User: The target is a PepSY domain-containing protein from Acinetobacter: MKFNIKKILTFLTLAISLAFFSNYMTNRDYKKNEKNIAQIFQQDTELHEKYGTIENYKLRKSGWYSGDSQEHTPYYYYHFYIKGNLKDGVIELKTYENQEKYAIKYIQ

The starting nanobody, numbered sequentially, is: QVQLQESGGGLVQPGGSLRLSCAASGLTSSIIGMGWFRQAPGKEREFVAMIVWSGGRTDYADSVKGRFTISRDNGKNTVYLQMDSLKPEDTAVYYCAARSREIRGGYPVVYYASWGQGTQVTVSS

Folding the sequences together gives this model.
């Protein structure tokens, strides 16, 4: 089997470019909604009951969906690692164009 | 059906005070608190303050912290917004809204399910 270094370099360049684009889009979505997300973490009673005071949170993953079989309206989703004074955990937060609406799923 | 009625709006000079009231009826077990929002002409509706029943947790928009205070009566049917040190930029229609938590599609969803008709607050010299 013959190595084609030009094909390998082209594939690696495309993969690297896709990775940078994906990371760029993730950061744009989070920054766009950062104030609303911070407000949710301050206001939500269940988060505080489960984790206590939220000492830190770290974005692990995010994206955007136009809708799915269970929700027919567009939403952003975020996976956060939550560090609380009572407990640590991972959540999925959904936010919507209507900023007064959100949903939380507790992963662990 | 949750029904909300605001009162207490009016015309006041800068530096003055007003107390808004939100009378609620038909509260259900999904209602976990209440909030105040405002909308000035030509602007999007913005959050002002909220109170949650459990533990009495409150939150305020940065623009009103230290000047506005949200509270509720012991009877649980009325929520108040005490507005002190009013500024012209506080001029808006103020709405109260019922904060709901419901399970939808296996997820707890939080949103403001019912809204009042609004009360006008005007701060002008």
């Amino acid at each position: 089997m013959k190595f084609n270094i030009k094909k390998i370099l082209t594939f690696l360049t495309l993969a690297i470019s896709l990775a940078f684009f994906s990371n760029y889009m993730t950061n744009r979505d989070y920054k766009k909604n950062e104030k609303n997300i911070a407000q949710i973490f301050q206001q939500d009673t269940e988060l505080h009951e489960k984790y206590g005071t939220i000492e830190n949170y770290k974005l692990r993953k995010s994206g955007w969906y136009s809708g799915d079989s269970q929700e027919h309206t567009p939403y952003y989703y975020y996976h956060f690692y939550i560090k609380g004074n009572l407990k640590d955990g991972v959540i999925e937060l959904k936010t919507y164009e209507n900023q007064e609406k959100y949903a939380i799923k507790y992963i662990q | 059906q949750v029904q909300l009625q605001e009162s207490g709006g009016g015309l006041v000079q800068p530096g003055g005070s007003l107390r808004l009231s939100c009378a609620a009826s038909g509260l259900t077990s999904s209602i976990i608190g209440m909030g105040w929002f405002r909308q000035a002409p030509g602007k999007e509706r913005e959050f002002v303050a909220m109170i949650v029943w459990s533990g009495g947790r409150t939150d305020y928009a940065d623009s009103v912290k230290g000047r506005f205070t949200i509270s509720r009566d012991n009877g649980k049917n009325t929520v108040y917004l005490q507005m002190d040190s009013l500024k012209p930029e506080d001029t808006a229609v103020y709405y109260c809204a019922a904060r709901s938590r419901e399970i939808r599609g296996g997820y707890p969803v939080v949103y403001y399910a019912s809204w009042g008709q609004g009360t006008q607050v005007t701060v002008s010299s």

Advisor: All structures and binding outcomes here are computed predictions, not assay measurements.

User: What does the first step, p.Ser54Asn in CDR2 with p.Gly105Leu in CDR3, do?

Advisor: Computed binding is essentially unchanged, so the parent sequence stays. Asn54, like serine, only grazes target Thr45 and Glu49. Leu105 gains packing against target Gln70, while binder Asp59 loses its packing against target Gln42.

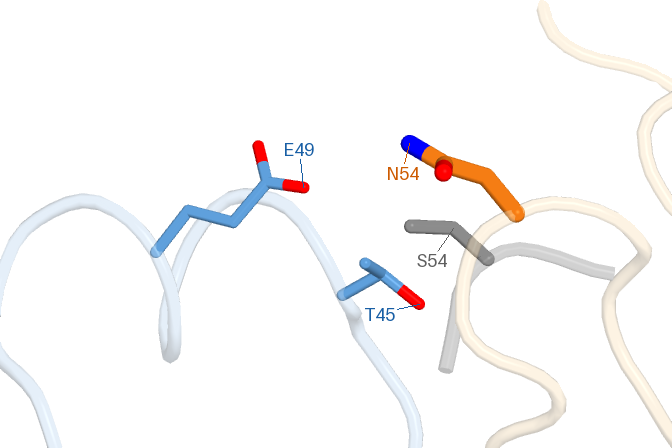
Close-up of p.Ser54Asn near target Thr45 and Glu49, with the old side chain gray, the new orange and target residues blue. These views use one predicted model apiece and draw its polar contacts as dashes; the discussion ignores those that don't recur across predictions.

User: What about p.Ile103Tyr in CDR3?

Advisor: It is predicted to diminish binding greatly and is dropped. Neither side chain holds a steady target contact. Binder Arg57 and Tyr107 gain hydrogen bonds and Arg57 loses some packing, which hardly explains the decline.

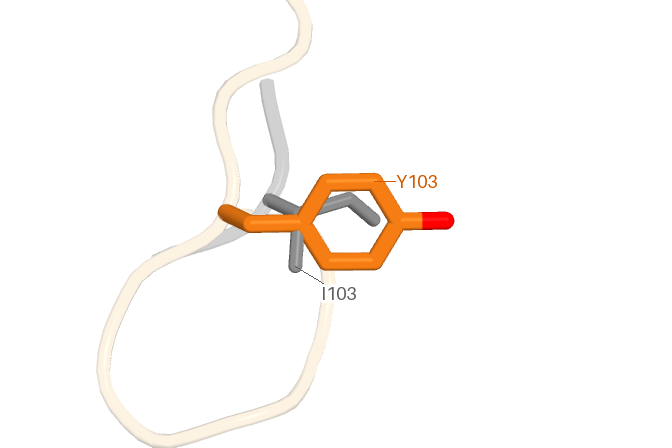
Close-up of p.Ile103Tyr, with no target residue near enough to draw.

User: And p.Arg57Thr in CDR2 with p.Tyr107Gln in CDR3?

Advisor: This is a much poorer predicted binder, and both are discarded. In the parent sequence, Arg57 rests against target Gln43 and His48, while Tyr107 hydrogen-bonds to target Glu92 and covers Lys94, Ala103 and Lys105. The variant cannot be placed reliably, and either replacement could be responsible.

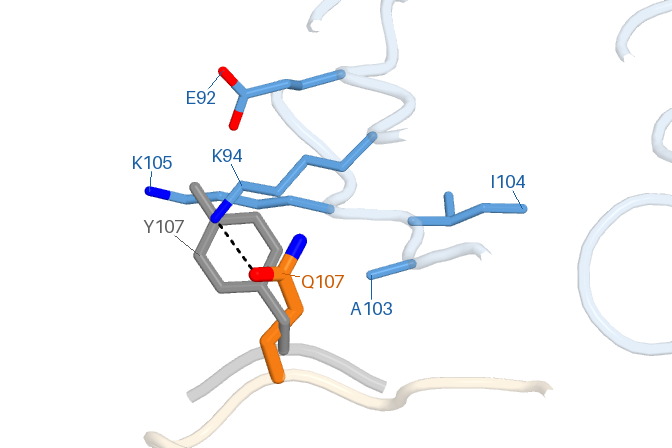
Close-up of p.Tyr107Gln with target Glu92, Lys94, Ala103 and Lys105.

User: How does p.Pro108Thr in CDR3 fare?

Advisor: Computed binding goes up, making this the parent sequence. Threonine keeps proline's backbone hydrogen bond with target Ile104, and also packs against and hydrogen-bonds to target Glu46. A hydroxyl suits that acidic neighbor, perhaps outweighing the packing lost at binder Arg57 and Asp59.

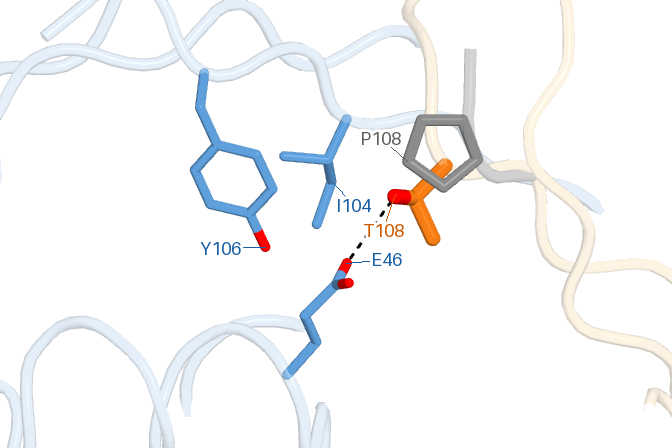
Close-up of p.Pro108Thr with target Glu46, Ile104 and Tyr106.

User: What happens with p.Arg99Glu in CDR3?

Advisor: Predicted binding goes down, so arginine stays. It only brushes target Tyr102, whereas glutamate puts a negative charge near target Asp44, probably causing repulsion. CDR2 gains packing against target Thr45, but the binder's framework Phe37 leaves target Glu100.

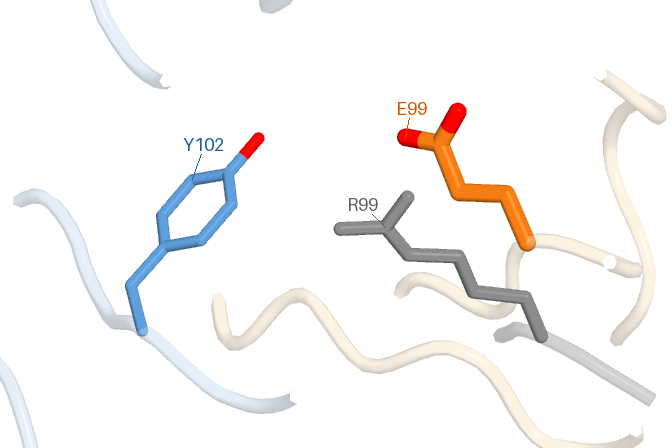
Close-up of p.Arg99Glu with target Tyr102.

User: And p.Arg57Ser together with p.Tyr107Lys?

Advisor: The pair is predicted to diminish binding sharply and is rejected. Arg57 now only skims target Gln43 and Thr45, while Tyr107 lies broadly across the target's strands. No dependable arrangement emerges for the variant, so the two effects cannot be separated.

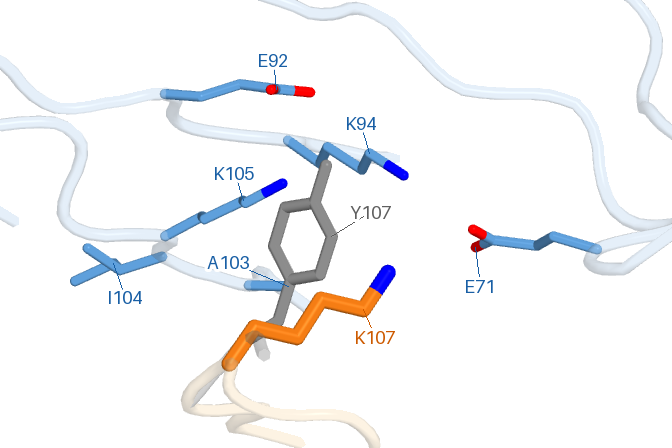
Close-up of p.Tyr107Lys with target Glu92, Lys94, Ala103 and Lys105.

User: What does p.Tyr107Pro do alone?

Advisor: It makes a far poorer predicted binder, so tyrosine remains. The complex becomes too uncertain to read. Proline lacks tyrosine's reach toward target Glu92 and Lys94, and may distort the loop beside the backbone pairing at binder Thr108.

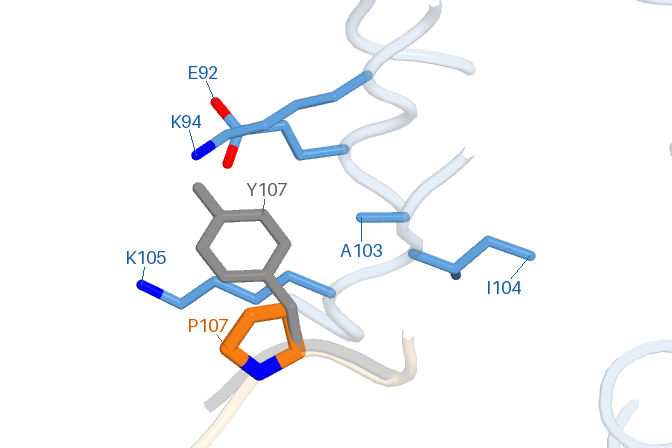
Close-up of p.Tyr107Pro with target Glu92, Lys94, Ala103 and Lys105.

User: How about p.Tyr112Arg, later in CDR3?

Advisor: Computed binding goes down, and the replacement is dropped. Tyrosine packs against target Glu100. Arginine does too, adding hydrogen bonds with target Gln99 and the Glu100 backbone. However, binder Phe37 loses its packing and binder Arg45 its salt bridge with Glu100, so those framework contacts may matter more.

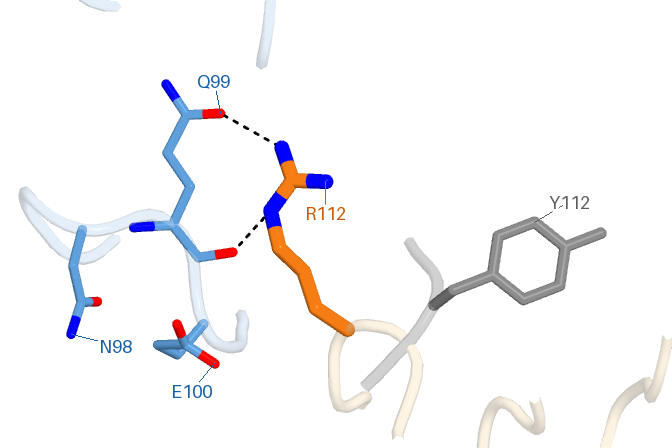
Close-up of p.Tyr112Arg with target Asn98, Gln99 and Glu100, the old binder laid onto the new pose.

User: And p.Val110Tyr in CDR3?

Advisor: This is a poorer predicted binder, so valine stays. Both residues pack against target Tyr102 and pair with its backbone. Tyrosine gains a hydrogen bond to target Glu46, but binder Thr108 loses its own, suggesting the larger ring displaces a useful contact.

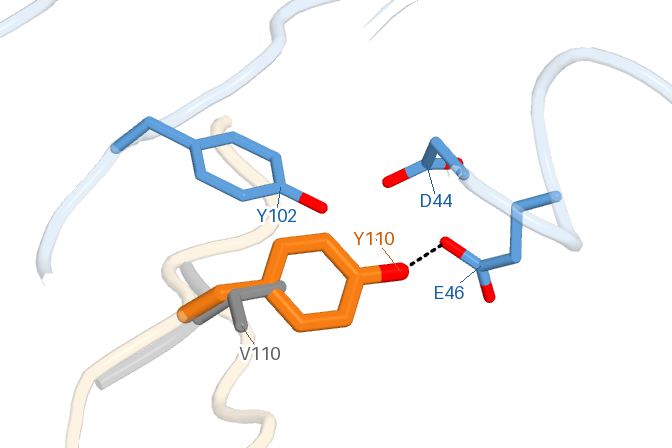
Close-up of p.Val110Tyr with target Asp44, Glu46 and Tyr102.

User: What comes of p.Tyr107Val?

Advisor: It is predicted to diminish binding and is not kept. Valine touches only target Lys105, giving up the Glu92 hydrogen bond and the rest of tyrosine's packing. It seems too short to span these strands.

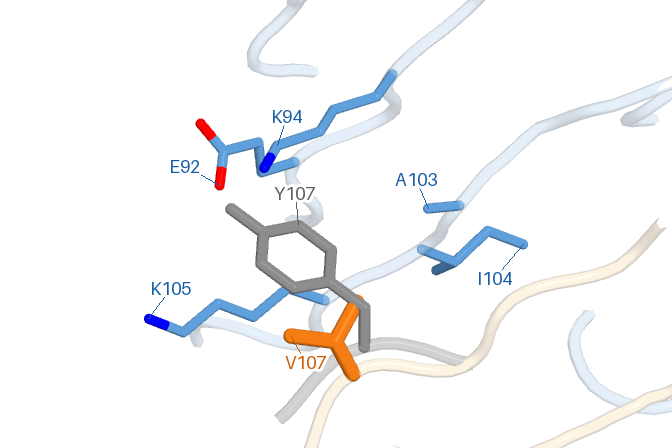
Close-up of p.Tyr107Val with target Glu92, Lys94, Ala103 and Lys105.

User: What about p.Ser54Arg with p.Ile103Tyr?

Advisor: Together they are predicted to boost binding, and both enter the parent sequence. Where serine grazed target Thr45, Arg54 forms a salt bridge with target Glu49. Unlike isoleucine, Tyr103 packs against and hydrogen-bonds to target Glu46. Both suit this acidic helix, but neither earns sole credit. Tyr103 fared badly before Arg54 and Thr108 were present, so context may matter.

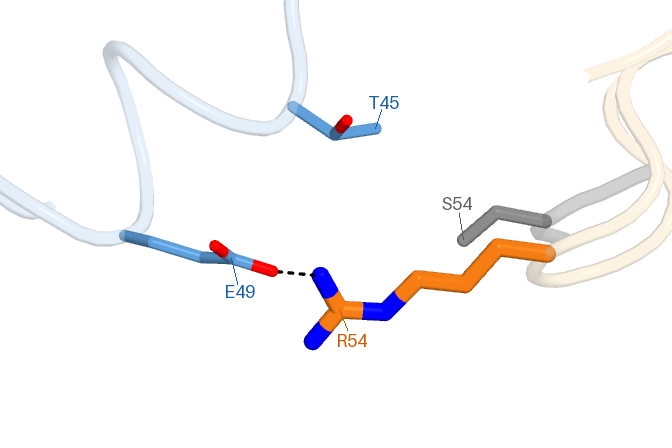
Close-up of p.Ser54Arg with target Thr45 and Glu49.

User: How does p.Arg99Thr compare?

Advisor: Computed binding goes down, and arginine is retained. Its light touch on target Gln43 and Tyr102 disappears. Binder Phe37 leaves target Glu100, and binder Arg101 loses its salt bridge to target Glu46. Since uncharged threonine also falls short, Arg99 may help position its neighbors.

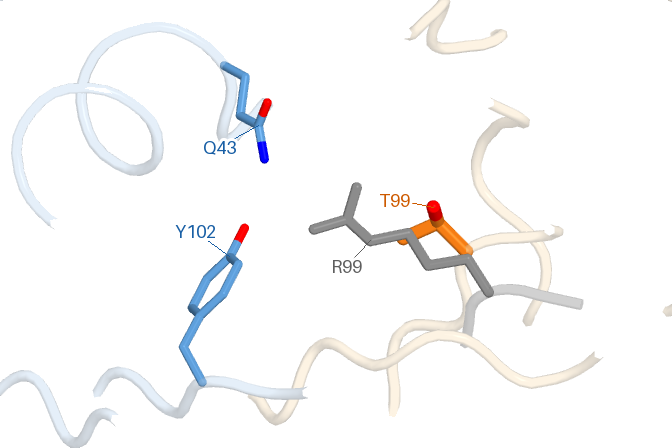
Close-up of p.Arg99Thr with target Gln43 and Tyr102.

User: And p.Tyr107Lys by itself?

Advisor: Predicted binding stays about level, and the parent sequence stands. Lysine loses the hydrogen bond to target Glu92 and brings like charge near target Lys94, yet still packs against Ala103 and Lys105. Its long chain may partly replace the ring, helped by new contacts elsewhere, including binder Arg99 with target Tyr102.

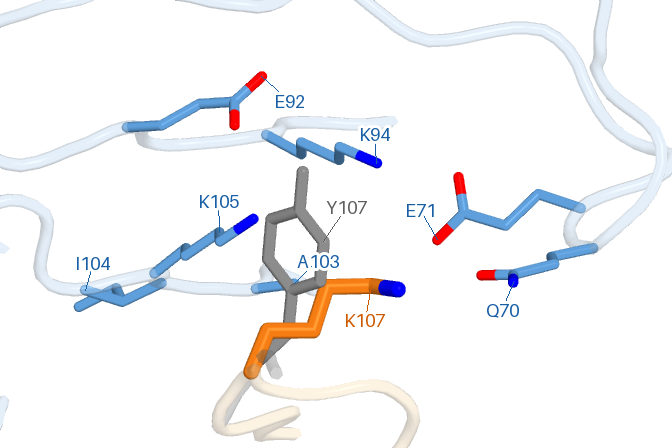
Close-up of p.Tyr107Lys with target Glu92, Lys94, Ala103 and Lys105.

User: What about p.Val109Ile with p.Tyr112Asp, both in CDR3?

Advisor: Computed binding goes down steeply, so neither is kept. Position 109 shifts its packing from target Ala103 to Lys101. Asp112 gains a backbone hydrogen bond with target Glu100 but sets acid beside acid. Binder Phe37 loses Glu100, and binder Arg101 its salt bridges to target Asp44 and Glu46. Either replacement could drive this.

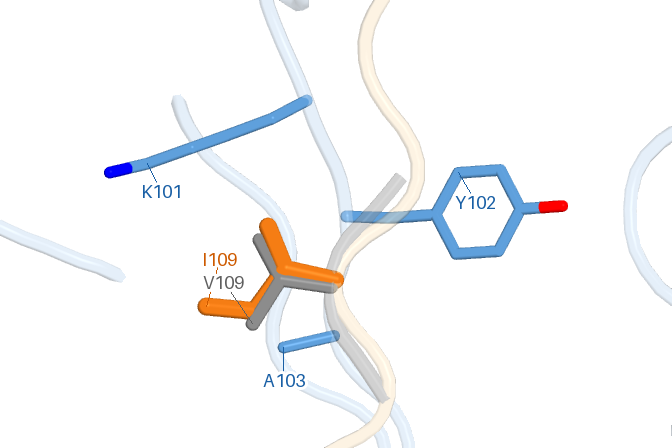
Close-up of p.Val109Ile with target Lys101, Tyr102 and Ala103.

User: And p.Arg101Ser in CDR3 with p.Tyr107Leu?

Advisor: Predicted binding holds roughly steady, leaving the parent sequence in place. Ser101 gives up the salt bridges to target Asp44 and Glu46. Leu107 loses the hydrogen bond to target Glu92 but still covers Lys94, Ala103 and Lys105. Those polar links appear dispensable here, perhaps offset by new packing from binder Phe47, Arg57 and Asp59.

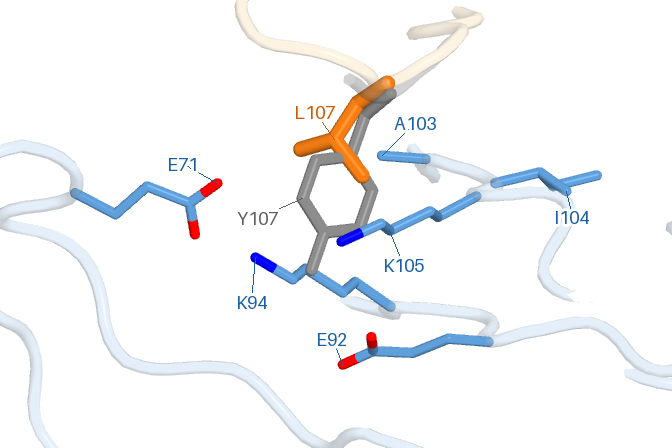
Close-up of p.Tyr107Leu with target Glu92, Lys94, Ala103 and Lys105.

User: What happens when p.Tyr107Lys accompanies p.Tyr111Arg in CDR3?

Advisor: The result is a much poorer predicted binder and is set aside. No trustworthy placement emerges. Lys107 alone was tolerated in this parent sequence, which implicates Arg111 or the combination. Tyr111 packs against target Lys101, which might repel an arginine.

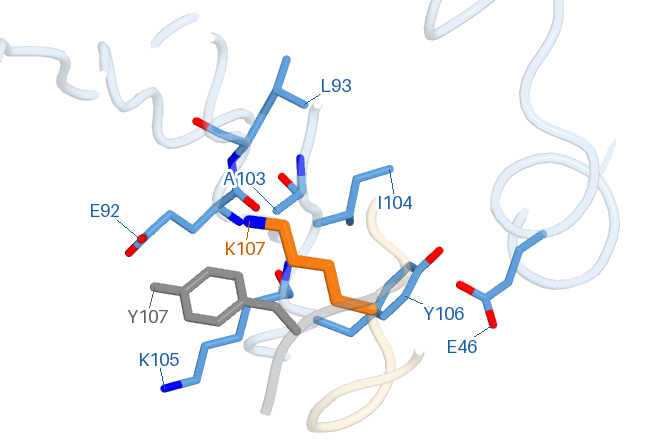
Close-up of p.Tyr107Lys with target Glu92, Ala103 and Lys105, the variant laid onto the earlier design's pose.

User: What does p.Val52Asp in CDR2 do?

Advisor: It is predicted to boost binding and joins the parent sequence. Valine has no steady contact, whereas aspartate hydrogen-bonds to target Thr45, whose hydroxyl suits a carboxylate partner. This may settle the interface, since binder Arg57 gains packing against target His48, and binder Arg99 a hydrogen bond to target Tyr102.

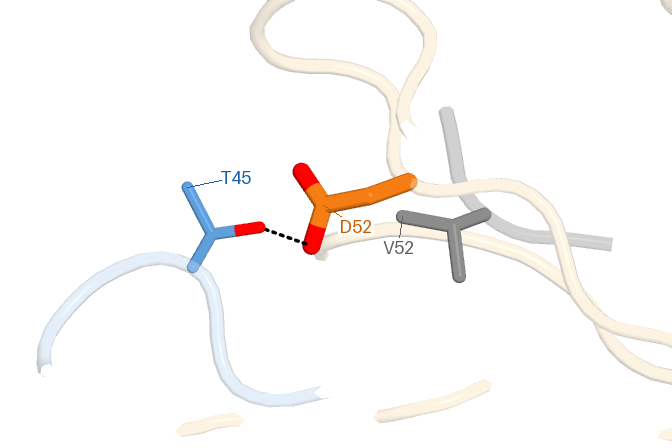
Close-up of p.Val52Asp with target Thr45.

User: Which design is best overall?

Advisor: The one carrying p.Val52Asp, p.Ser54Arg, p.Ile103Tyr and p.Pro108Thr is a far better predicted binder than the start, with a confidently modelled interface.

Its sequence is: QVQLQESGGGLVQPGGSLRLSCAASGLTSSIIGMGWFRQAPGKEREFVAMIDWRGGRTDYADSVKGRFTISRDNGKNTVYLQMDSLKPEDTAVYYCAARSREYRGGYTVVYYASWGQGTQVTVSS

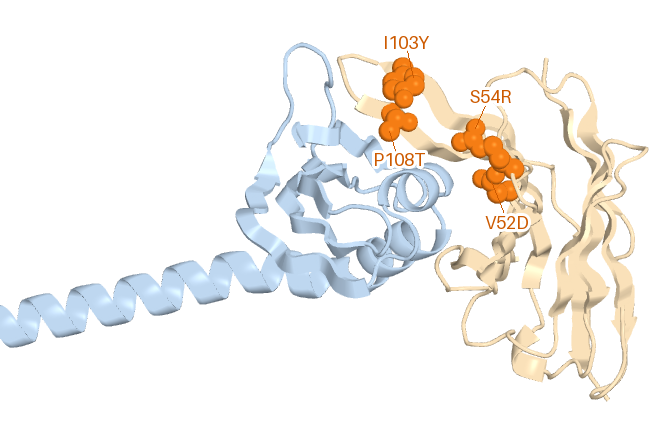
The whole final complex, with the target pale blue, the binder pale orange and side chains differing from the start as orange spheres.

User: What does this target want from a binder?

Advisor: The predictions favor polar partners for the target's helix: Asp52 for Thr45 and, supported only as a pair, Arg54 for Glu49 and Tyr103 for Glu46. Along the target's strand, they favor compact Thr108 and Val110, pairing with the backbones of Ile104 and Tyr102. Binder position 107 suits a large or long side chain covering target Ala103 and Lys105: tyrosine, with lysine or leucine tolerated in some contexts.

They also favor keeping binder Arg99, Tyr111 against target Lys101, and Phe37 and Tyr112 against target Glu100. They disfavor proline or valine at binder position 107, tyrosine at 110, charged residues at 112, and changing 57 and 107 together. Extra hydrogen bonds seem to bring little when they displace existing contacts.